Designing a minibinder against phosphopantetheine adenylyltransferase

This site on an actinomycete phosphopantetheine adenylyltransferase poses a mixed chemical problem. Exposed hydrophobic side chains on helices lie beside loops rich in charges and backbone polar groups, so a binder has to cover the former without leaving the latter buried and unpaired. All structures and binding effects here are computed, and none has been measured.

Target sequence: MRKAVCPGSFDPVTMGHLDIIGRAAQQYDEVTVLVTANPNKPSGMFTVDERLALIKESTAHFVNVKVDNWAGLLVDYTTANGIDAIVKGLRTALDYEYELPMAQMNRKLAGVDTLFLMTDPQYGYISSTLCKEVTKYGGDVSDMLPPAVAAAIVEKVKS

Starting binder, 91 residues: MRGVFQARMYADDVEEMIDKLLEFFEENGFEILDVRSHENSDDDMPYYIDLLSEDGEEYYAAVQANEDGVMNIYMEYKDLKDALDEFIEEQ

Computed backbone of the complex, before any changes:
């Protein structure tokens, strides 16, 4: 049984994230989407519980994807849960330059490898940060987000 | 340099805490050669800090930070771990 983890803030989860999660789900027997935030110190737009719920709804069509939260060191999670690979998306060569040392250190620390998937160009401009900023100024980001997230982000900006 | 270690801390203002980490490295005998950062596709903000020891050896520290103020610190210089843990506790 081969297991992967997709770590991130996911504040909120985007279509770019779903693309990477779905491609990991095709290659591994189990994929955990791991929200790497402390639920007791939330500072993002969405609480950790809200992020978990939105990811769970947005990944429900994958039979082998689960969602979890971890406030500790990533390699402690991967060791404790028998994770074979960390999966991350890359938009650019610059992303790779910044991710490579981290991947090498995680391998040194815990023997876990990182699989990089090149982001589909149609999603290359999408980020949670961009979606939040555009929505705050009244822009429409519904094409960049899963349907439940698109609805939720509009409600967050109103409050 | 005897190995790699990780540490974790929380910061109300990540950029301000990065500045304090730079001071910590300087107080512990390193010259800051460069500081680089780049927001990745997962909305994390990795920082890379290039360091020069008094012996002329180059090291680096990597800090994975996010908008929730979580900072995972990776170091190639194991001898600094106790000092870094103390620095973290003082924050």
């Amino acid at each position: 049984m081969r297991k992967a983890v997709c770590p991130g803030s996911f504040d909120p989860v985007t279509m770019g994230h779903l693309d990477i999660i779905g491609r990991a789900a095709q290659q591994y027997d189990e994929v955990t989407v791991l929200v790497t935030a402390n639920p007791n110190k939330p500072s993002g737009m969405f609480t950790v519980d809200e992020r978990l719920a939105l990811i769970k709804e947005s990944t429900a069509h994958f039979v082998n994807v689960k969602v979890d939260n971890w406030a500790g060191l990533l390699v402690d999670y991967t060791t404790a849960n028998g994770i074979d690979a960390i999966v991350k998306g890359l938009r650019t060569a610059l992303d790779y330059e910044y991710e490579l040392p981290m991947a090498q250190m995680n391998r040194k620390l815990a023997g876990v490898d990182t699989l990089f998937l090149m982001t589909d160009p149609q999603y290359g401009y999408i980020s949670s940060t961009l979606c939040k900023e555009v929505t705050k100024y009244g822009g429409d980001v519904s094409d960049m987000l899963p349907p439940a997230v698109a609805a939720a982000i509009v409600e967050k900006v109103k409050s | 340099m005897r190995g790699v270690f990780q540490a974790r801390m929380y910061a109300d203002d990540v950029e301000e805490m990065i500045d304090k980490l730079l001071e910590f490295f300087e107080e512990n005998g390193f010259e800051i050669l460069d500081v680089r950062s780049h927001e990745n596709s997962d909305d994390d903000m990795p920082y890379y800090i290039d360091l020069l020891s008094e012996d002329g050896e180059e090291y680096y520290a990597a800090v994975q930070a996010n908008e929730d103020g979580v900072m995972n610190i990776y170091m190639e210089y194991k001898d600094l771990k106790d000092a870094l843990d103390e620095f973290i506790e003082e924050q």

Each trial mutates the template, meaning the best design so far, and is compared with it.

1. V63F enlarges a binder residue on strand 4 that has no lasting contact with the target. The predicted verdict is inconsequential, and the template stays. Phenylalanine finds no steady partner either, which probably explains the indifference.

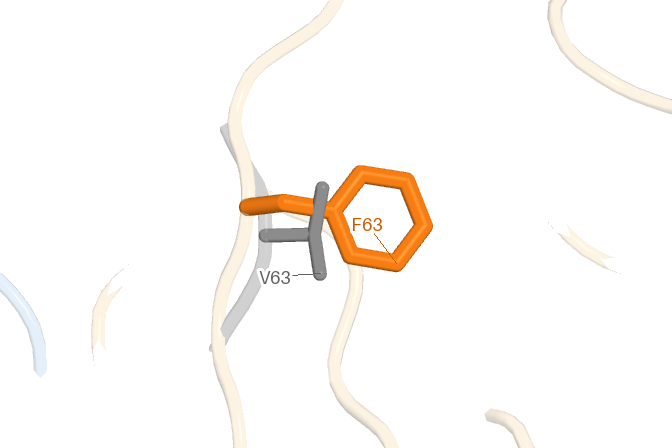
V63F, with the old side chain gray and the new one orange; target residues, blue in close-ups, are too distant to be drawn here. Throughout, dashed lines are the polar contacts of just the one model drawn; the text counts only contacts that most of the models share.

2. S41F replaces a loop serine that hydrogen-bonds to the target's G89 backbone and rests against R91. The binder is expected to bind about as tightly, so serine stays. The ring reaches target G16, H17, I20, G89, R91 and T119, but lost hydrogen bonding may offset that packing.

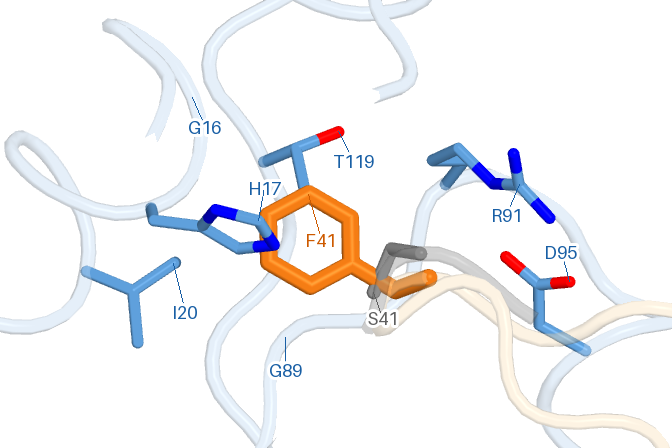
S41F among target G16, H17, I20, G89, R91 and T119.

3. R8E reverses a charge on strand 1, where arginine bonds to the target's A71 backbone and touches G72. Predicted recognition roughly equals the template's, and the mutation is dropped. Glutamate makes no steady contact, but the binder shifts and its M45 meets target Y98 and E99, perhaps compensating.

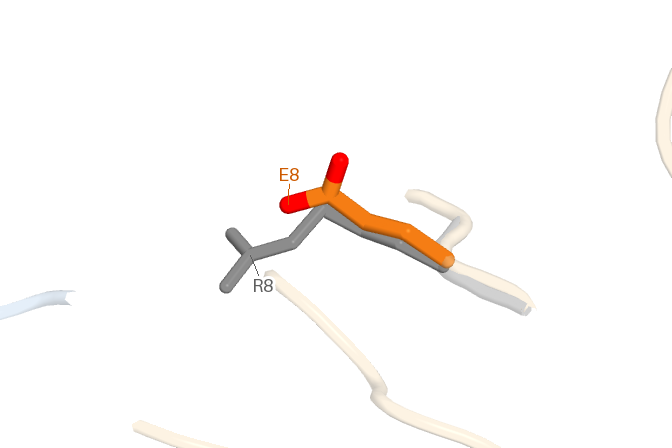
R8E, with the old binder laid onto the new pose and no target residue near enough to draw.

4. S41F+N66D changes the serine beside target G89 and R91, plus a strand 4 asparagine bonded to the target's T36 backbone. On this prediction, the pair would weaken binding. No reliable bound arrangement emerges. Since S41F alone is tolerated, suspicion falls on N66D or the combination; aspartate cannot donate a hydrogen bond as the amide can.

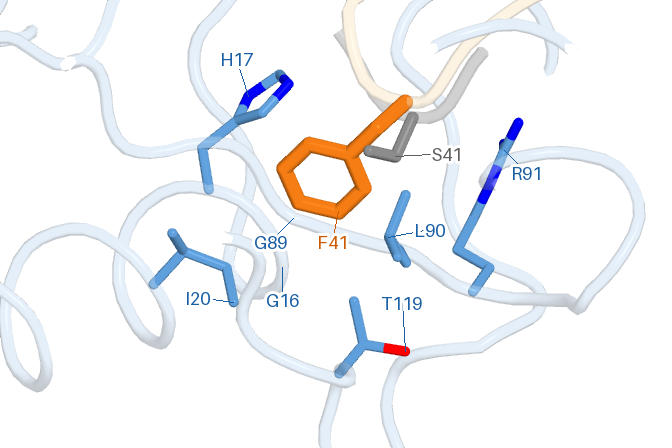
S41F in the double mutant, with target G16, H17, I20, G89, L90, R91 and T119.

5. E39A+N72A trims a strand 2 glutamate, bonded to target T129 and through its backbone to R91, and a strand 5 asparagine grazing target L73. Computed affinity is essentially flat, and neither mutation is kept. The alanines only brush R91 and L73, suggesting that the original side chains contribute little overall.

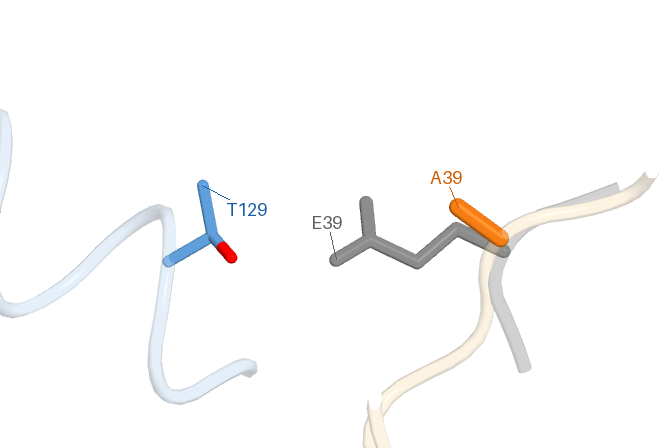
E39A beside target T129.

6. H38Y+E67D alters two regions. The strand 2 histidine lies against target L94 and Y98 and bonds to D95, while the loop glutamate pairs with target K132 and contacts S43 and the like-charged D11. The variant is predicted to be affinity-lowering. Its placement is too uncertain to read contacts, so crowding by tyrosine and aspartate's shorter reach are only guesses.

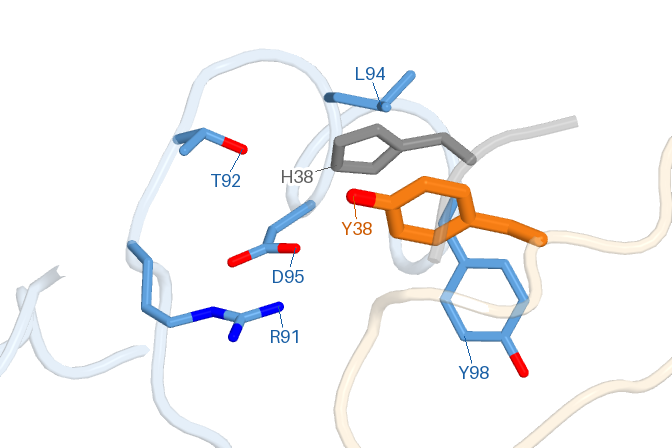
H38Y with target R91, T92, L94, D95 and Y98.

7. R8Q+H38N puts amides in place of the arginine at target A71 and G72 and the histidine at target L94, D95 and Y98. The modelled effect is negligible, leaving the template unchanged. Glutamine bonds to the A71 and G72 backbones and touches L73, while asparagine keeps histidine's partners. Hydrogen bonds gained and lost across binder positions 39 to 43 may cancel.

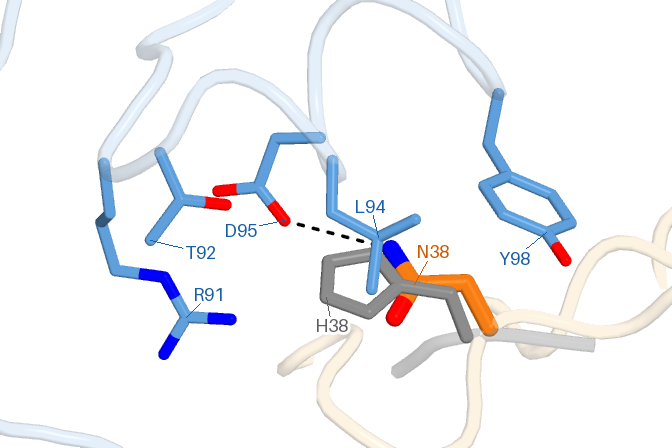
H38N with target R91, T92, L94, D95 and Y98.

8. R8Q+S41F replaces the arginine at target A71 and G72 and the serine at target G89 and R91. With both, the binder is expected to bind more tightly, and this becomes the template. Glutamine bonds to the target's G72 backbone and touches L73, phenylalanine settles against target H17, I20 and their neighbours, and binder D12 gains a salt bridge to target K41. S41F alone is neutral and Q8 is untested alone, so the gain may need both.

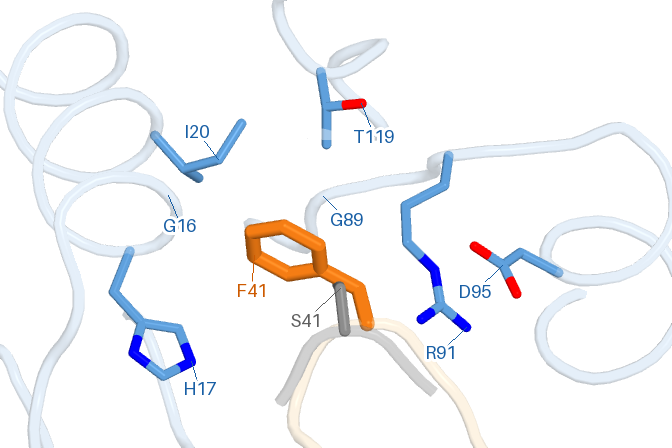
S41F in the R8Q+S41F variant, with target G16, H17, I20, G89, R91 and T119.

9. N40Y replaces a strand 2 asparagine that bonds to target E99 and, through its backbone, R91. Predicted recognition is poorer than the template's. Tyrosine bonds to the target's G89 backbone and contacts L90, D95 and E99, but binder D42, D43 and D44 lose polar links to target K88, S128 and S9, respectively. The ring's bulk probably disturbs this acidic stretch.

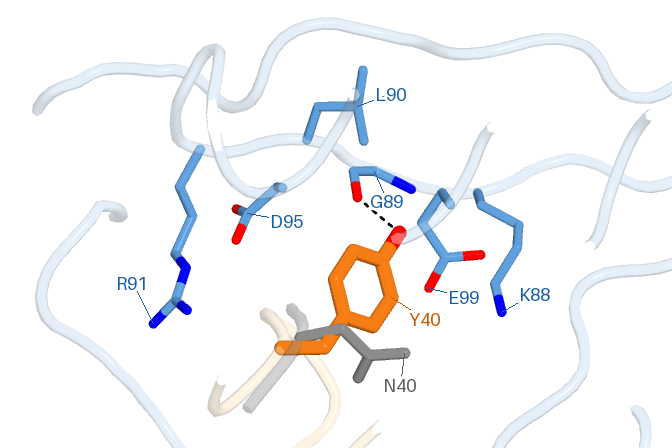
N40Y among target K88, G89, L90, R91, D95 and E99.

10. S37L enlarges a strand 2 serine in marginal contact with target Y98. On this prediction, binding would be weaker. Leucine also just grazes Y98, so the contacts do not explain the loss.

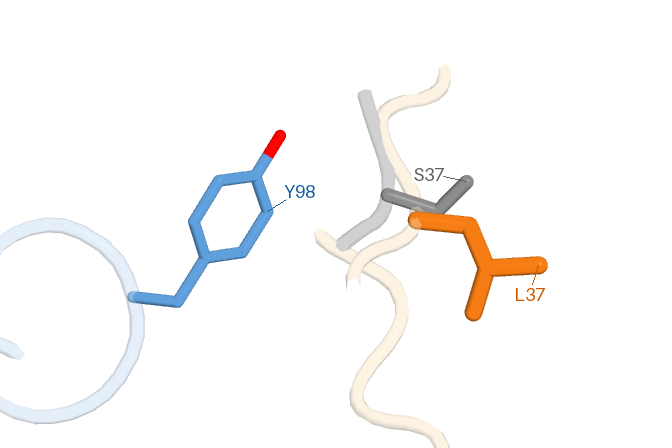
S37L beside target Y98.

11. F5L+D68N changes a strand 1 phenylalanine skimming target L109 and a loop aspartate that pairs with target R51 and bonds to the G44 backbone. Computed affinity goes down. Leucine has no lasting contact, and asparagine merely rests against target A37 and S43. The lost salt bridge is a likely cause, although F5L may contribute.

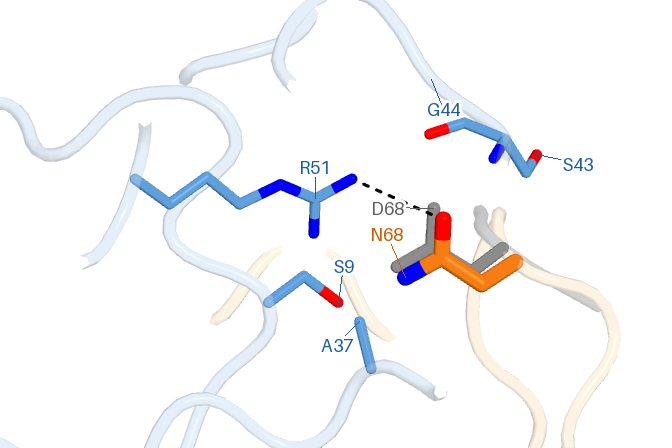
D68N with target S9, A37, S43, G44 and R51.

12. D43N+Y74L neutralizes a strand 3 aspartate bonded to target S128 and shrinks a strand 5 tyrosine lying on target M105 and L109. The prediction classes this variant as affinity-lowering. Asparagine retains the S128 bonds, and leucine touches target M102, M105 and L109. Binder D12 loses its salt bridge to target K41, but the local contacts clearly implicate neither mutation.

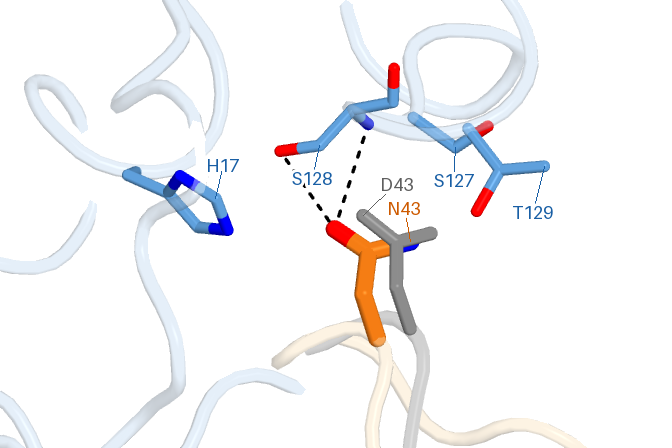
D43N with target H17, S127, S128 and T129.

13. S37M+F41Q changes the serine near target Y98 and the phenylalanine nestled among target G16, H17, I20, G89, R91 and T119. The predicted verdict is detrimental. Methionine hardly reaches Y98, while glutamine hydrogen-bonds to T119 and, through its backbone, H17, but gives up G16 and I20. Lost ring packing is a plausible cause, though S37L suggests that enlarging position 37 may also cost something.

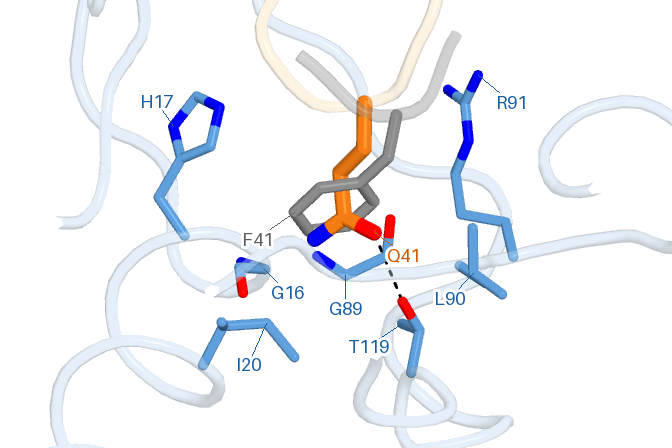
F41Q among target G16, H17, I20, G89, R91 and T119.

14. Y48L replaces a strand 3 tyrosine that lies against target Y98 and P101 and bonds to the Y98 backbone. The binder is expected to bind more tightly, and L48 joins the template. Leucine keeps both packing partners without the hydrogen bond, suggesting that a compact nonpolar group fits this helix better.

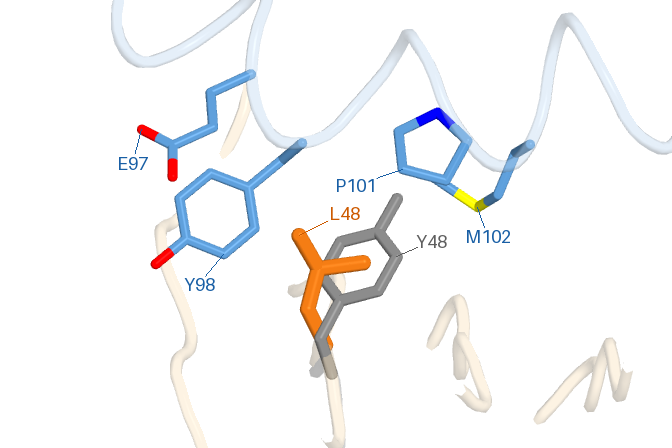
Y48L facing target E97, Y98, P101 and M102.

15. Y60L replaces a strand 4 tyrosine resting on target P101 and M105. Predicted recognition improves over the template, and the mutation is carried forward. Leucine has the same partners, so contacts alone give no explanation. It may fit proline and methionine more comfortably, with no hydroxyl to accommodate.

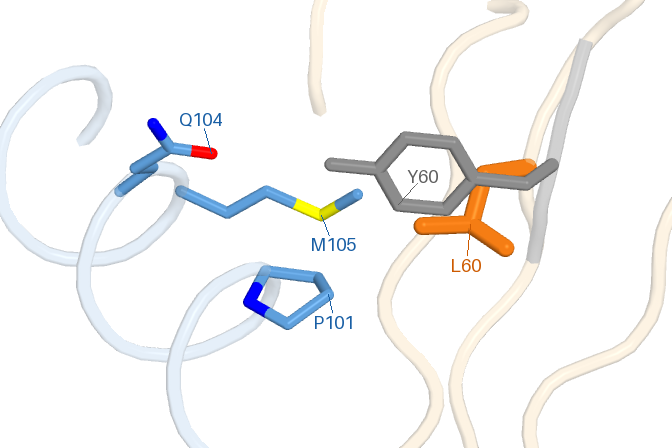
Y60L facing target P101, Q104 and M105.

16. P46I+Q64E changes a strand 3 proline touching target Y98 and a strand 4 glutamine touching target M102. Computed affinity goes up, and both mutations are kept. Isoleucine spans target Y98, E99 and M102. Glutamate keeps M102 and takes over the salt bridge to target K88 from binder D42, despite sitting near the target's acidic E99. Broader packing, isoleucine's preference for strands or the new charge pair could each be responsible.

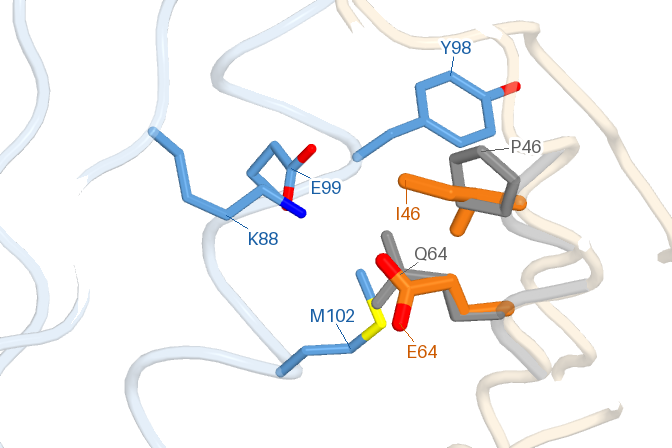
P46I+Q64E with target K88, Y98, E99 and M102.

The best design overall is R8Q+S41F+P46I+Y48L+Y60L+Q64E, predicted to bind far better than the start, with a confidently modelled interface.

Final sequence: MRGVFQAQMYADDVEEMIDKLLEFFEENGFEILDVRSHENFDDDMIYLIDLLSEDGEEYLAAVEANEDGVMNIYMEYKDLKDALDEFIEEQ

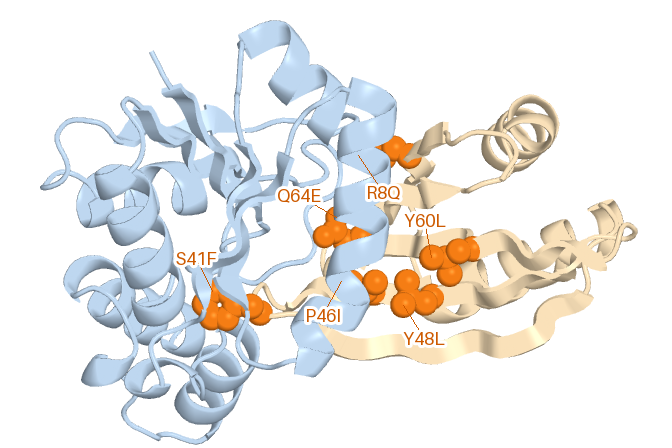
The whole final complex, with the target pale blue, the binder pale orange and side chains that differ from the start as orange spheres.

The predictions favor aliphatic side chains against the target helix carrying Y98, P101, M102 and M105. Leucines at binder positions 48 and 60 have the clearest support, since each helps as a single mutation. Isoleucine at 46 is favored together with glutamate at 64, which faces target K88. Likewise, an aromatic ring at 41, against target H17 and I20, is favored together with glutamine at 8, beside target G72.

Around that packing, the predictions favor keeping the binder's small S37 and polar N40, and avoiding leucine and tyrosine, respectively, at those positions. With less certainty, because the evidence comes from paired mutations, they favor retaining binder N66 as a hydrogen-bond partner for target T36, acidic E67 and D68 opposite target K132 and R51, and binder D43 and Y74. Adding bulk just to touch more of the target is best avoided where it would disrupt existing polar contacts.